# Mutating a nanobody against a DUF6054 family protein

The starting design was a 126-residue nanobody (VHH) that the prediction could not place on its target with any confidence. That target was a DUF6054 family protein from uncultured Gemmiger sp., possibly just one domain of it. All structures here were computed, and every verdict on binding came from a predicted score, with nothing measured.

Target sequence: MSCTAIKMNRPSRQDFRELPVNILASFEGKTFAPELVYQELSDVNGVPVFLMVFEKFYLRNSSATAATVQILDSGTEQTATIIGTGGGSGVLNTNYGSHADLTAALAAALAKYGFTKVDV

Starting design: QVQLVESGGGLVQAGGSLRLSCAASGNISKGGFWGWYRQTPGSQRELVATIFLGSRRVAGNTNYVDSVKGRFTISGDNAKNTVYLQMSSLKPEDTAVYYCNLIVAGYGGSEAYDYWGQGTQVTVSS

Predicted complex (target, then binder):
């Protein structure tokens, strides 16, 4: 099983709760858009934490892949971690980076809202 | 531009049930991120439950604060721009003003709109 991880940051200047709506809106009208299949907003000792799981089905290899997005808000910075893992049952797939593709799409969506990549 | 109208609050005995409704008036063509919050005097608003409408997968789209899990159920009807909070096994500690919240993003995410209702009182007598 392979794993793709991307970390991104932005200053804490926007409503944290808007991000799931904004990320999904960035895929509106697109073919094979990822689907939000899980979300959780929690507060850990005054630190809001948002957890999302996205799933995308790849018709050409009859498989699904998933990516997890966690976002923390420290009060000064929001830090996003995007983790994609390989999965599914497609064996004739020449596009080996399907979870990397999903994580890149999620990173691009976050970049539209001011997130920038940092070293992992 | 969007107005949220809550209803269904009132007085109920401990162990009883209430169903709150929140309907959005105005155009919310994309669905959105809905929530119920509650507040007692002198305290900050507390998250109670959230639902993200606009997905076919409902089971992974809800979240609850621990104190209401198993007792409260949030649901929605995207076609009616309405969310519900079914409250069961009510306790005196659930007494609060309950507020509906809706967040919708503009196309391309340039501006998000954060709407609040005026609140509805829930009072649970012991």
């Amino acid at each position: 099983m392979s794993c793709t991880a991307i970390k991104m940051n932005r200053p804490s200047r926007q409503d944290f709760r808007e991000l799931p709506v904004n990320i999904l809106a960035s895929f509106e009208g697109k073919t094979f858009a990822p689907e939000l299949v899980y979300q959780e907003l929690s507060d850990v000792n005054g630190v809001p934490v948002f957890l999302m799981v996205f799933e995308k089905f790849y018709l050409r290899n009859s498989s699904a892949t998933a990516a997890t997005v966690q976002i923390l808000d420290s009060g000064t910075e929001q830090t996003a971690t995007i983790i994609g893992t390989g999965g599914g049952s497609g064996v004739l797939n020449t596009n080996y980076g399907s979870h990397a593709d999903l994580t890149a799409a999620l990173a691009a969506a976050l970049a539209k809202y001011g997130f920038t990549k940092v070293d992992v | 531009q969007v107005q949220l109208v809550e209803s269904g609050g009132g007085l109920v005995q401990a162990g009883g049930s209430l169903r709150l409704s929140c309907a959005a008036s105005g155009n919310i063509s994309k669905g959105g991120f809905w929530g119920w919050y509650r507040q007692t005097p002198g305290s900050q608003r507390e998250l109670v439950a959230t639902i993200f409408l606009g997905s076919r997968r409902v089971a992974g789209n809800t979240n609850y604060v621990d104190s209401v899990k198993g007792r409260f159920t949030i649901s929605g009807d995207n076609a009616k721009n309405t969310v519900y909070l079914q409250m069961s096994s009510l306790k005196p500690e659930d007494t609060a003003v309950y507020y509906c919240n809706l967040i919708v993003a503009g196309y391309g995410g340039s501006e998000a709109y954060d709407y609040w209702g005026q609140g509805t009182q829930v009072t649970v007598s012991s």

Residues are numbered sequentially along each chain, not by an antibody scheme. Each step mutated the incumbent, the best design so far, and was judged against it.

## Step 1: G31->I, F33->L and E111->D

Two mutations fell in CDR1 and one in CDR3. Without a reliable pose, the old residues had no contacts to assign.

The triple mutant ranked higher and became the incumbent. I31 lay against target L24, A25 and E28, L33 grazed target V21 and F50, and D111 hydrogen-bonded to target Y113. Isoleucine offers a nonpolar surface that glycine lacks, but this step alone could not apportion the credit.

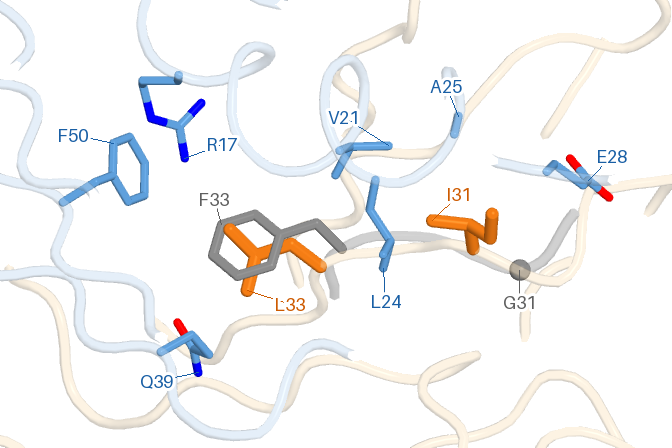
F33->L and G31->I near target L24, A25, E28 and F50, with old side chains gray, new ones orange and target residues blue. Here and below, any dashes link polar atoms that lie close in one sampled model; the text counts only contacts that most of the models share.

## Step 2: F52->L

In CDR2, F52 bridged a target helix (P20, V21, L24) and a strand (L36, Q39).

The score was about level, so the incumbent stayed. Leucine kept only target L24 and Q39, and binder I31, S55 and R57 each lost a contact. The thinner interface does not explain the unchanged score, though a smaller hydrophobic residue was apparently tolerable.

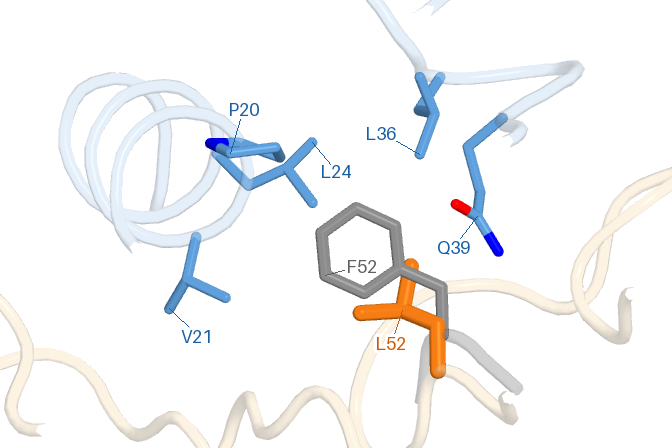
F52->L among target P20, V21, L24, L36 and Q39.

## Step 3: I31->R

I31 in CDR1 rested on target L24, A25 and E28.

The mutant scored below the incumbent. Arginine only brushed L24 and formed no salt bridge with E28. A long, charged side chain probably covered this largely nonpolar patch less well than a compact, branched one.

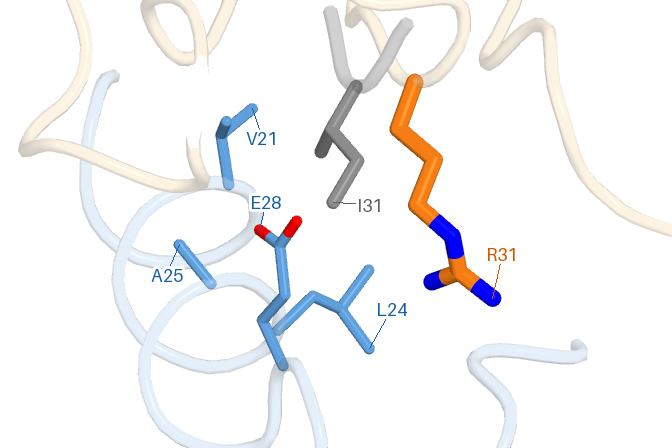
I31->R beside target V21, L24, A25 and E28.

## Step 4: A112->T

A112 in CDR3 nestled against target E18 and V21, while its backbone hydrogen-bonded to target N22.

Threonine was inferior by the score. It retained E18 and a hydrogen bond to N22 but lost V21. Elsewhere, binder L33 and N63 gained contacts, while binder Y37 lost its hydrogen bond to target R17. The extra bulk may have shifted the nanobody on the helix.

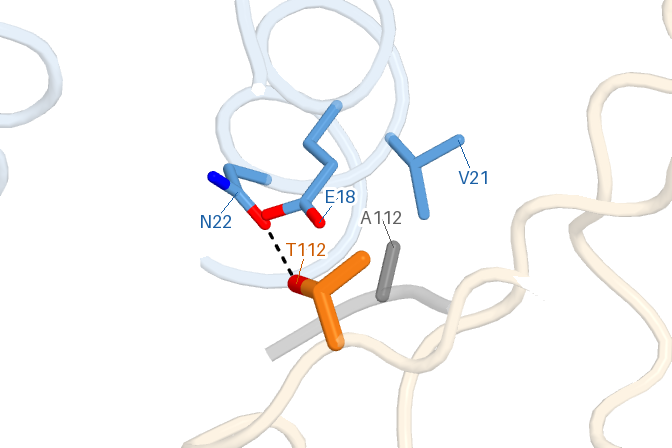
A112->T next to target E18, V21 and N22.

## Step 5: I103->Y

I103 in CDR3 sat against R17, E18 and V21 of the target helix.

This design ranked far lower, and no dependable pose remained. With no new contacts to inspect, one can only infer that a large aromatic ring did not fit where isoleucine had.

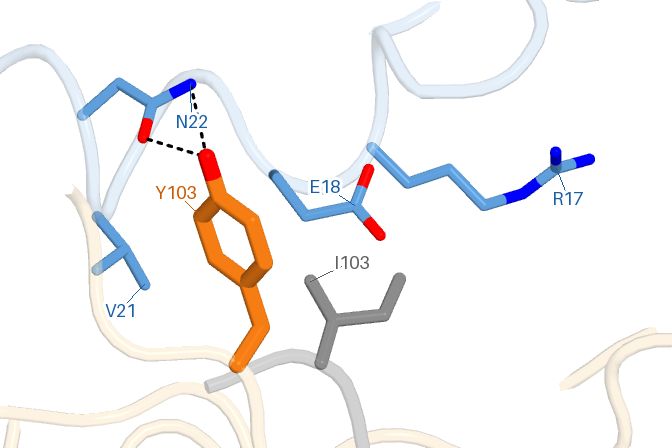
I103->Y with target R17, E18, V21 and N22.

## Step 6: D114->H

D114 in CDR3 formed a salt bridge with target R17, while lying close to the like charge of target E18.

Histidine scored below aspartate and left the pose uncertain. Being mostly neutral, it would remove both the repulsion and the salt bridge, and the bridge seems to have mattered more.

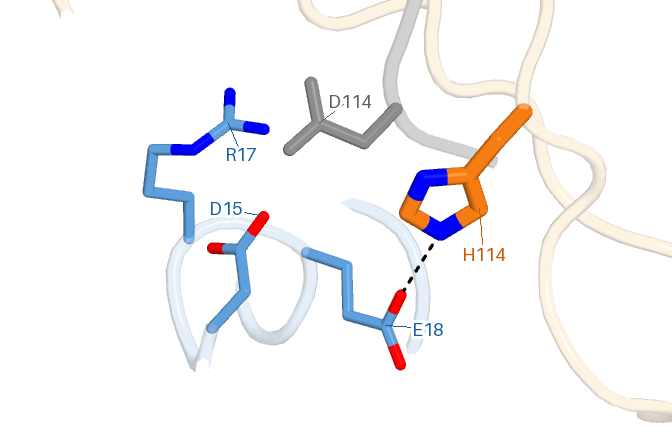
D114->H near target D15, R17 and E18.

## Step 7: A105->R

A105 in CDR3 made only glancing contact with target V21 and A25.

The mutant was superior by the score and took over as incumbent. R105 lay along A25 and formed a salt bridge with E28 in a target loop. Arginine's length probably let an underused position reach a complementary charge, which it had not managed from position 31.

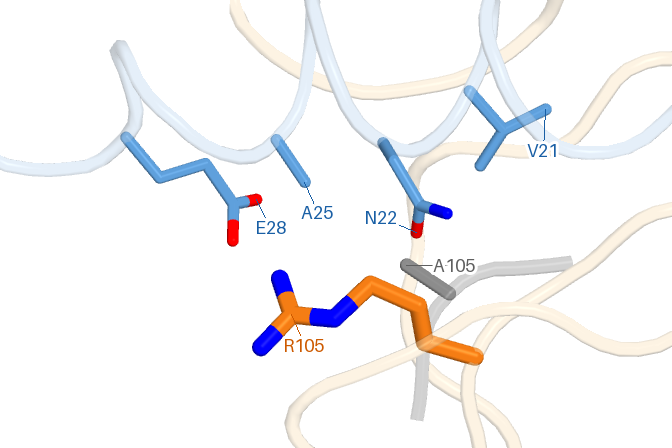
A105->R with target V21, N22, A25 and E28.

## Step 8: S55->T

In the incumbent, S55 of CDR2 had no consistent contact with the target.

Threonine ranked higher and was carried forward. It settled against target L36. Threonine keeps serine's hydroxyl and adds a methyl group, which plausibly gave the leucine a small nonpolar partner.

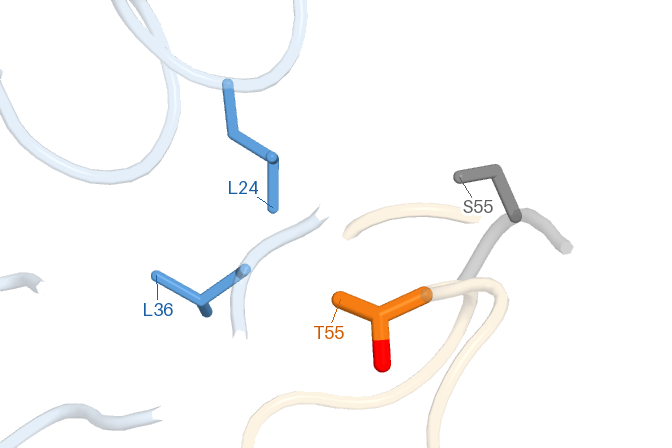
S55->T near target L24 and L36, with the old binder laid onto the new pose.

## Step 9: F52->Y, V104->I and D111->A

F52 covered target P20, V21, L24, L36 and Q39. In CDR3, V104 skimmed target V21 and D111 hydrogen-bonded to target Y113.

The combination scored far below the incumbent and could not be placed reliably. A hydroxyl in a nonpolar site, added bulk at 104 or the loss of aspartate's hydrogen bond could each have contributed.

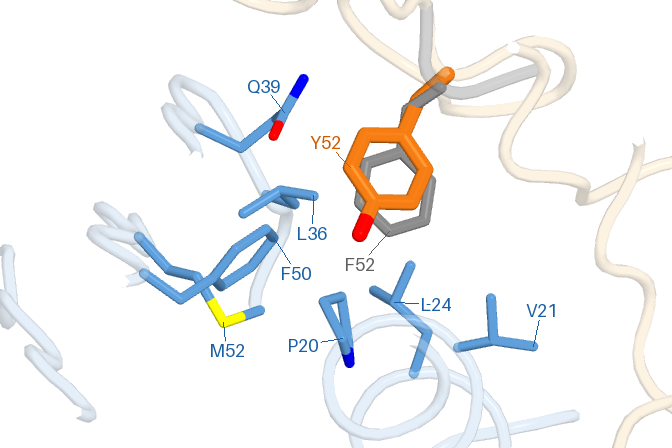
F52->Y amid target P20, V21, L24, L36, Q39, F50 and M52.

## Step 10: N101->S

N101 in CDR3 hydrogen-bonded to target R17.

Serine ranked lower. It made only faint contact with R17, probably because its hydroxyl could not reach as far as the asparagine amide.

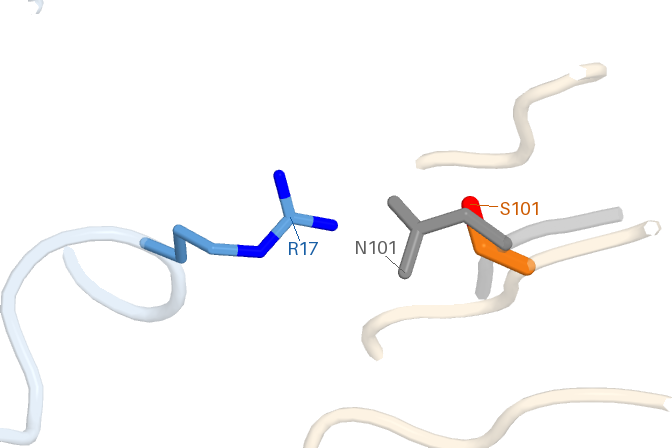
N101->S beside target R17.

## Step 11: N101->A

The same asparagine, with its hydrogen bond to target R17, was replaced by alanine.

This mutant was far inferior by the score and had no trustworthy pose. Alanine's side chain cannot hydrogen-bond at all. Together with serine, it suggested that this position needs both polarity and reach.

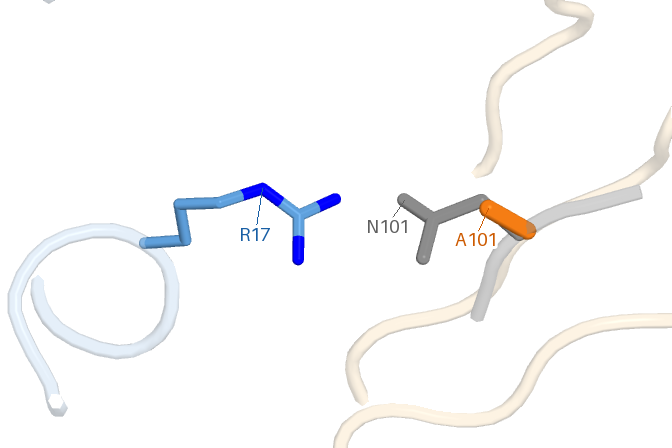
N101->A beside target R17.

## Step 12: I51->N, F52->Y and D111->T

I51 in CDR2 lightly touched target Q39, F52 spanned the helix and strand, and D111 bonded to target Y113.

The design ranked far lower. N51 had no stable contact, Y52 kept the phenylalanine's partners except V21, and T111 bonded to target N22 instead. Packing was also lost between binder L33 and target F50, and between binder D114 and target R17. Like step 9, this step combined Y52 with removal of D111, so neither could be blamed alone.

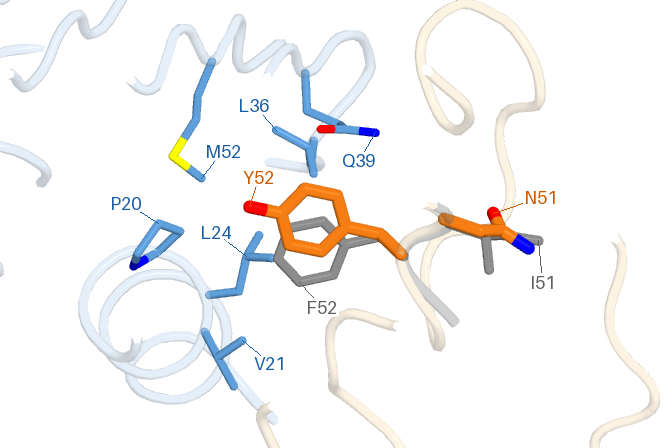
F52->Y and I51->N with target P20, V21, L24, L36, Q39 and M52.

## Step 13: V104->Y

V104 in CDR3 had only marginal contact with target V21.

Tyrosine scored far below valine. Its own contact was just as marginal, but binder R105 now lay near the like charge of target K112. Binder R56 and D114 lost their packing on target E35 and R17, and binder N63 lost its hydrogen bond to target Y38. The ring may have reshaped CDR3 and disturbed the whole pose.

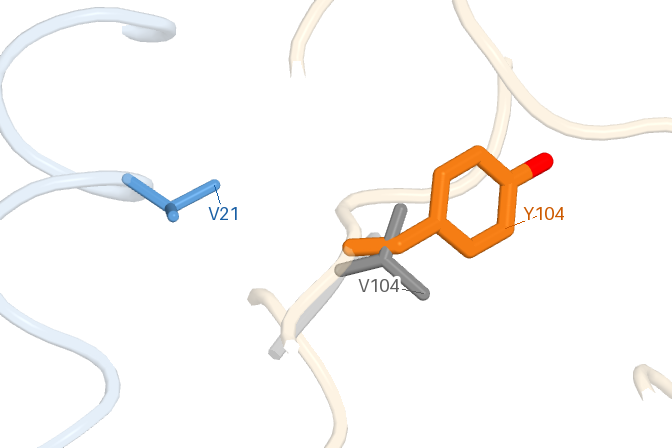
V104->Y near target V21.

## Step 14: R56->W, R105->H and D111->S

R56 in CDR2 lay against target E35 and formed a salt bridge with it. R105 contacted target A25 and paired with E28, and D111 bonded to target Y113.

The result was inferior by the score. W56 merely skirted target F27, A33 and E35, H105 kept only A25, and S111 grazed target N22. Binder R57 also lost its packing on target V37 and its salt bridge with target E55. Losing several charge pairs was a likely cause, though no mutation was isolated.

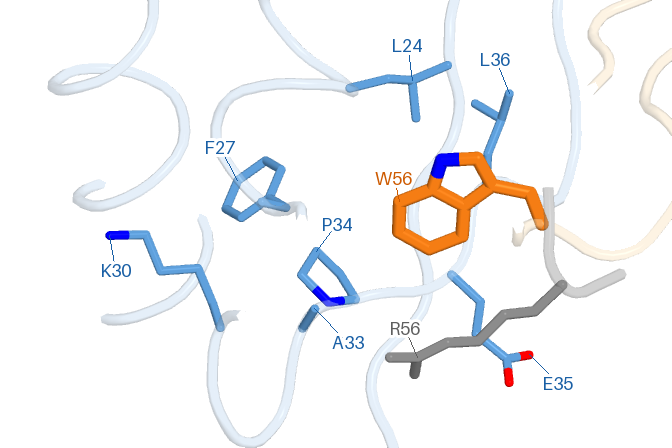
R56->W near target F27, K30, A33, E35 and L36.

## Step 15: L33->F, A59->S and N101->H

L33 in CDR1 leaned on target F50, A59 in CDR2 brushed target V37, and N101 bonded to target R17.

This design ranked lower. F33 reached target L41 as well as F50, and S59 still brushed V37, but H101 made no lasting contact. Binder D114 lost both its packing and its salt bridge with R17, and binder N63 lost target Y38. The weakened hold on R17 fitted steps 10 and 11, although the other two mutations may have shared responsibility.

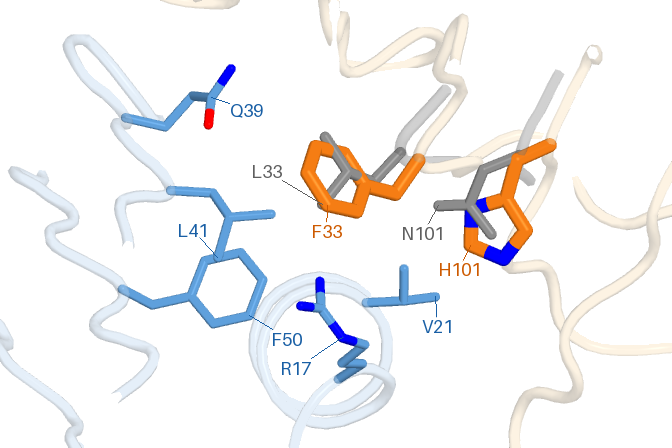
L33->F and N101->H with target R17, V21, Q39, L41 and F50.

## Step 16: I31->G

I31, then resting on target L24 and E28, was returned to the starting glycine.

The reversion scored far below the incumbent. G31 only skimmed target V21, and binder R57, G60 and N63 lost contacts with V37, Q39 and Y38 of the target strand. This isolated one mutation from step 1 and suggested that isoleucine's packing steadied the wider interface.

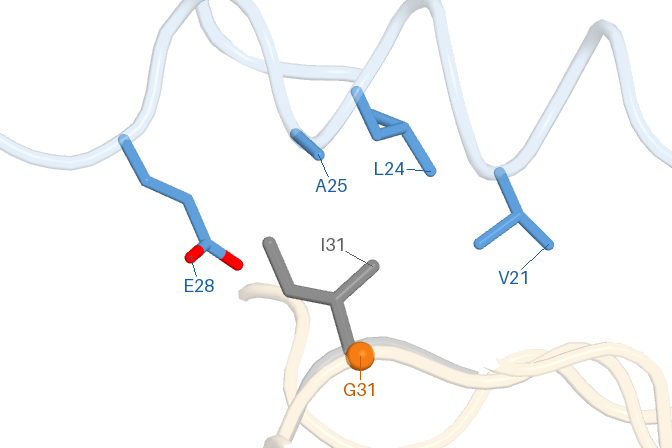
I31->G beside target V21, L24, A25 and E28.

## Step 17: T50->I, F52->L and N101->M

T50 in CDR2 hydrogen-bonded to target Q39, F52 covered its five target partners, and N101 bonded to target R17.

The mutant was far inferior by the score. I50 met target L41, L52 kept only Q39, and M101 scarcely reached R17. Binder N63 traded its bonds to target Y38 and the Q39 backbone for one to the L41 backbone, and binder D114 no longer lay against R17. Because F52->L alone had been neutral in an earlier incumbent, suspicion fell mainly on replacing two hydrogen-bonding residues with nonpolar ones.

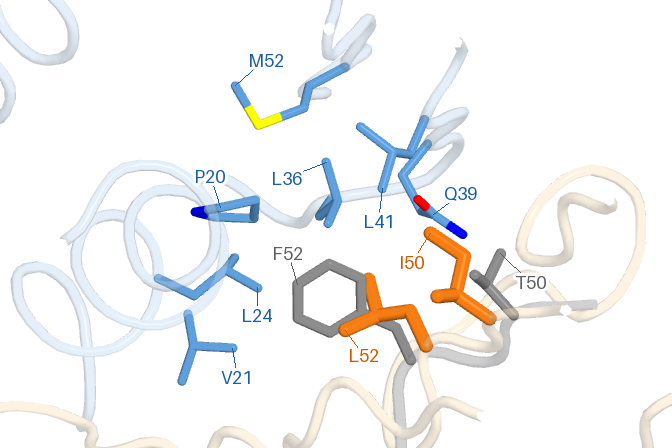
F52->L and T50->I with target P20, V21, L24, L36, Q39, L41 and M52.

## The resulting design

The best design was the incumbent from step 8, carrying G31->I, F33->L, S55->T, A105->R and E111->D. It ranked far higher than the start, and its predicted interface was moderately confident.

Final design: QVQLVESGGGLVQAGGSLRLSCAASGNISKIGLWGWYRQTPGSQRELVATIFLGTRRVAGNTNYVDSVKGRFTISGDNAKNTVYLQMSSLKPEDTAVYYCNLIVRGYGGSDAYDYWGQGTQVTVSS

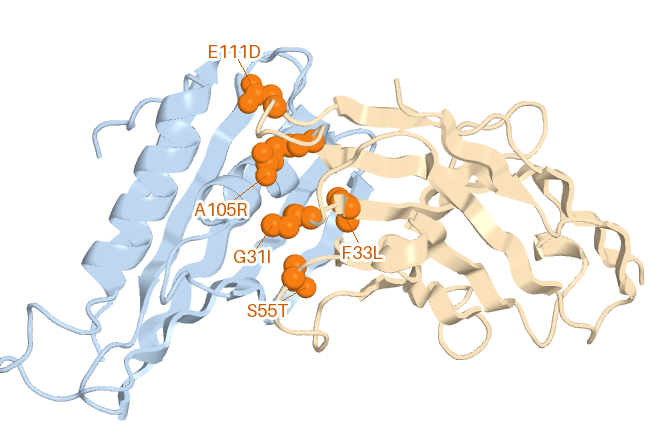
The whole final complex, with the target pale blue, the binder pale orange and side chains that differ from the start as orange spheres.

## What this target wants from a binder

The predictions favored nonpolar cover for the target helix around V21 and L24: isoleucine at binder 31 and 103, a small alanine at 112, and phenylalanine at 52, where leucine was tolerated. Threonine at binder 55 extended that cover to target L36.

Around this patch they favored matched polar partners. Target R17 was held by binder N101, D114 and framework Y37, and every design that changed 101 or 114 ranked lower. Binder R105 paired with target E28, while R56 and R57 met target E35 and, for R57, E55. Binder T50 and framework G60, N61 and N63 hydrogen-bonded along the target strand at Y38 and Q39. Binder D111 bonded to target Y113, but was never tested alone.

The predictions disfavored tyrosine at binder 103 or 104, glycine or arginine at 31, threonine at 112, and the loss of the hydrogen bond or salt bridge to target R17. The single mutations that raised the score both gave a small, underused residue the means to reach a suitable neighbor.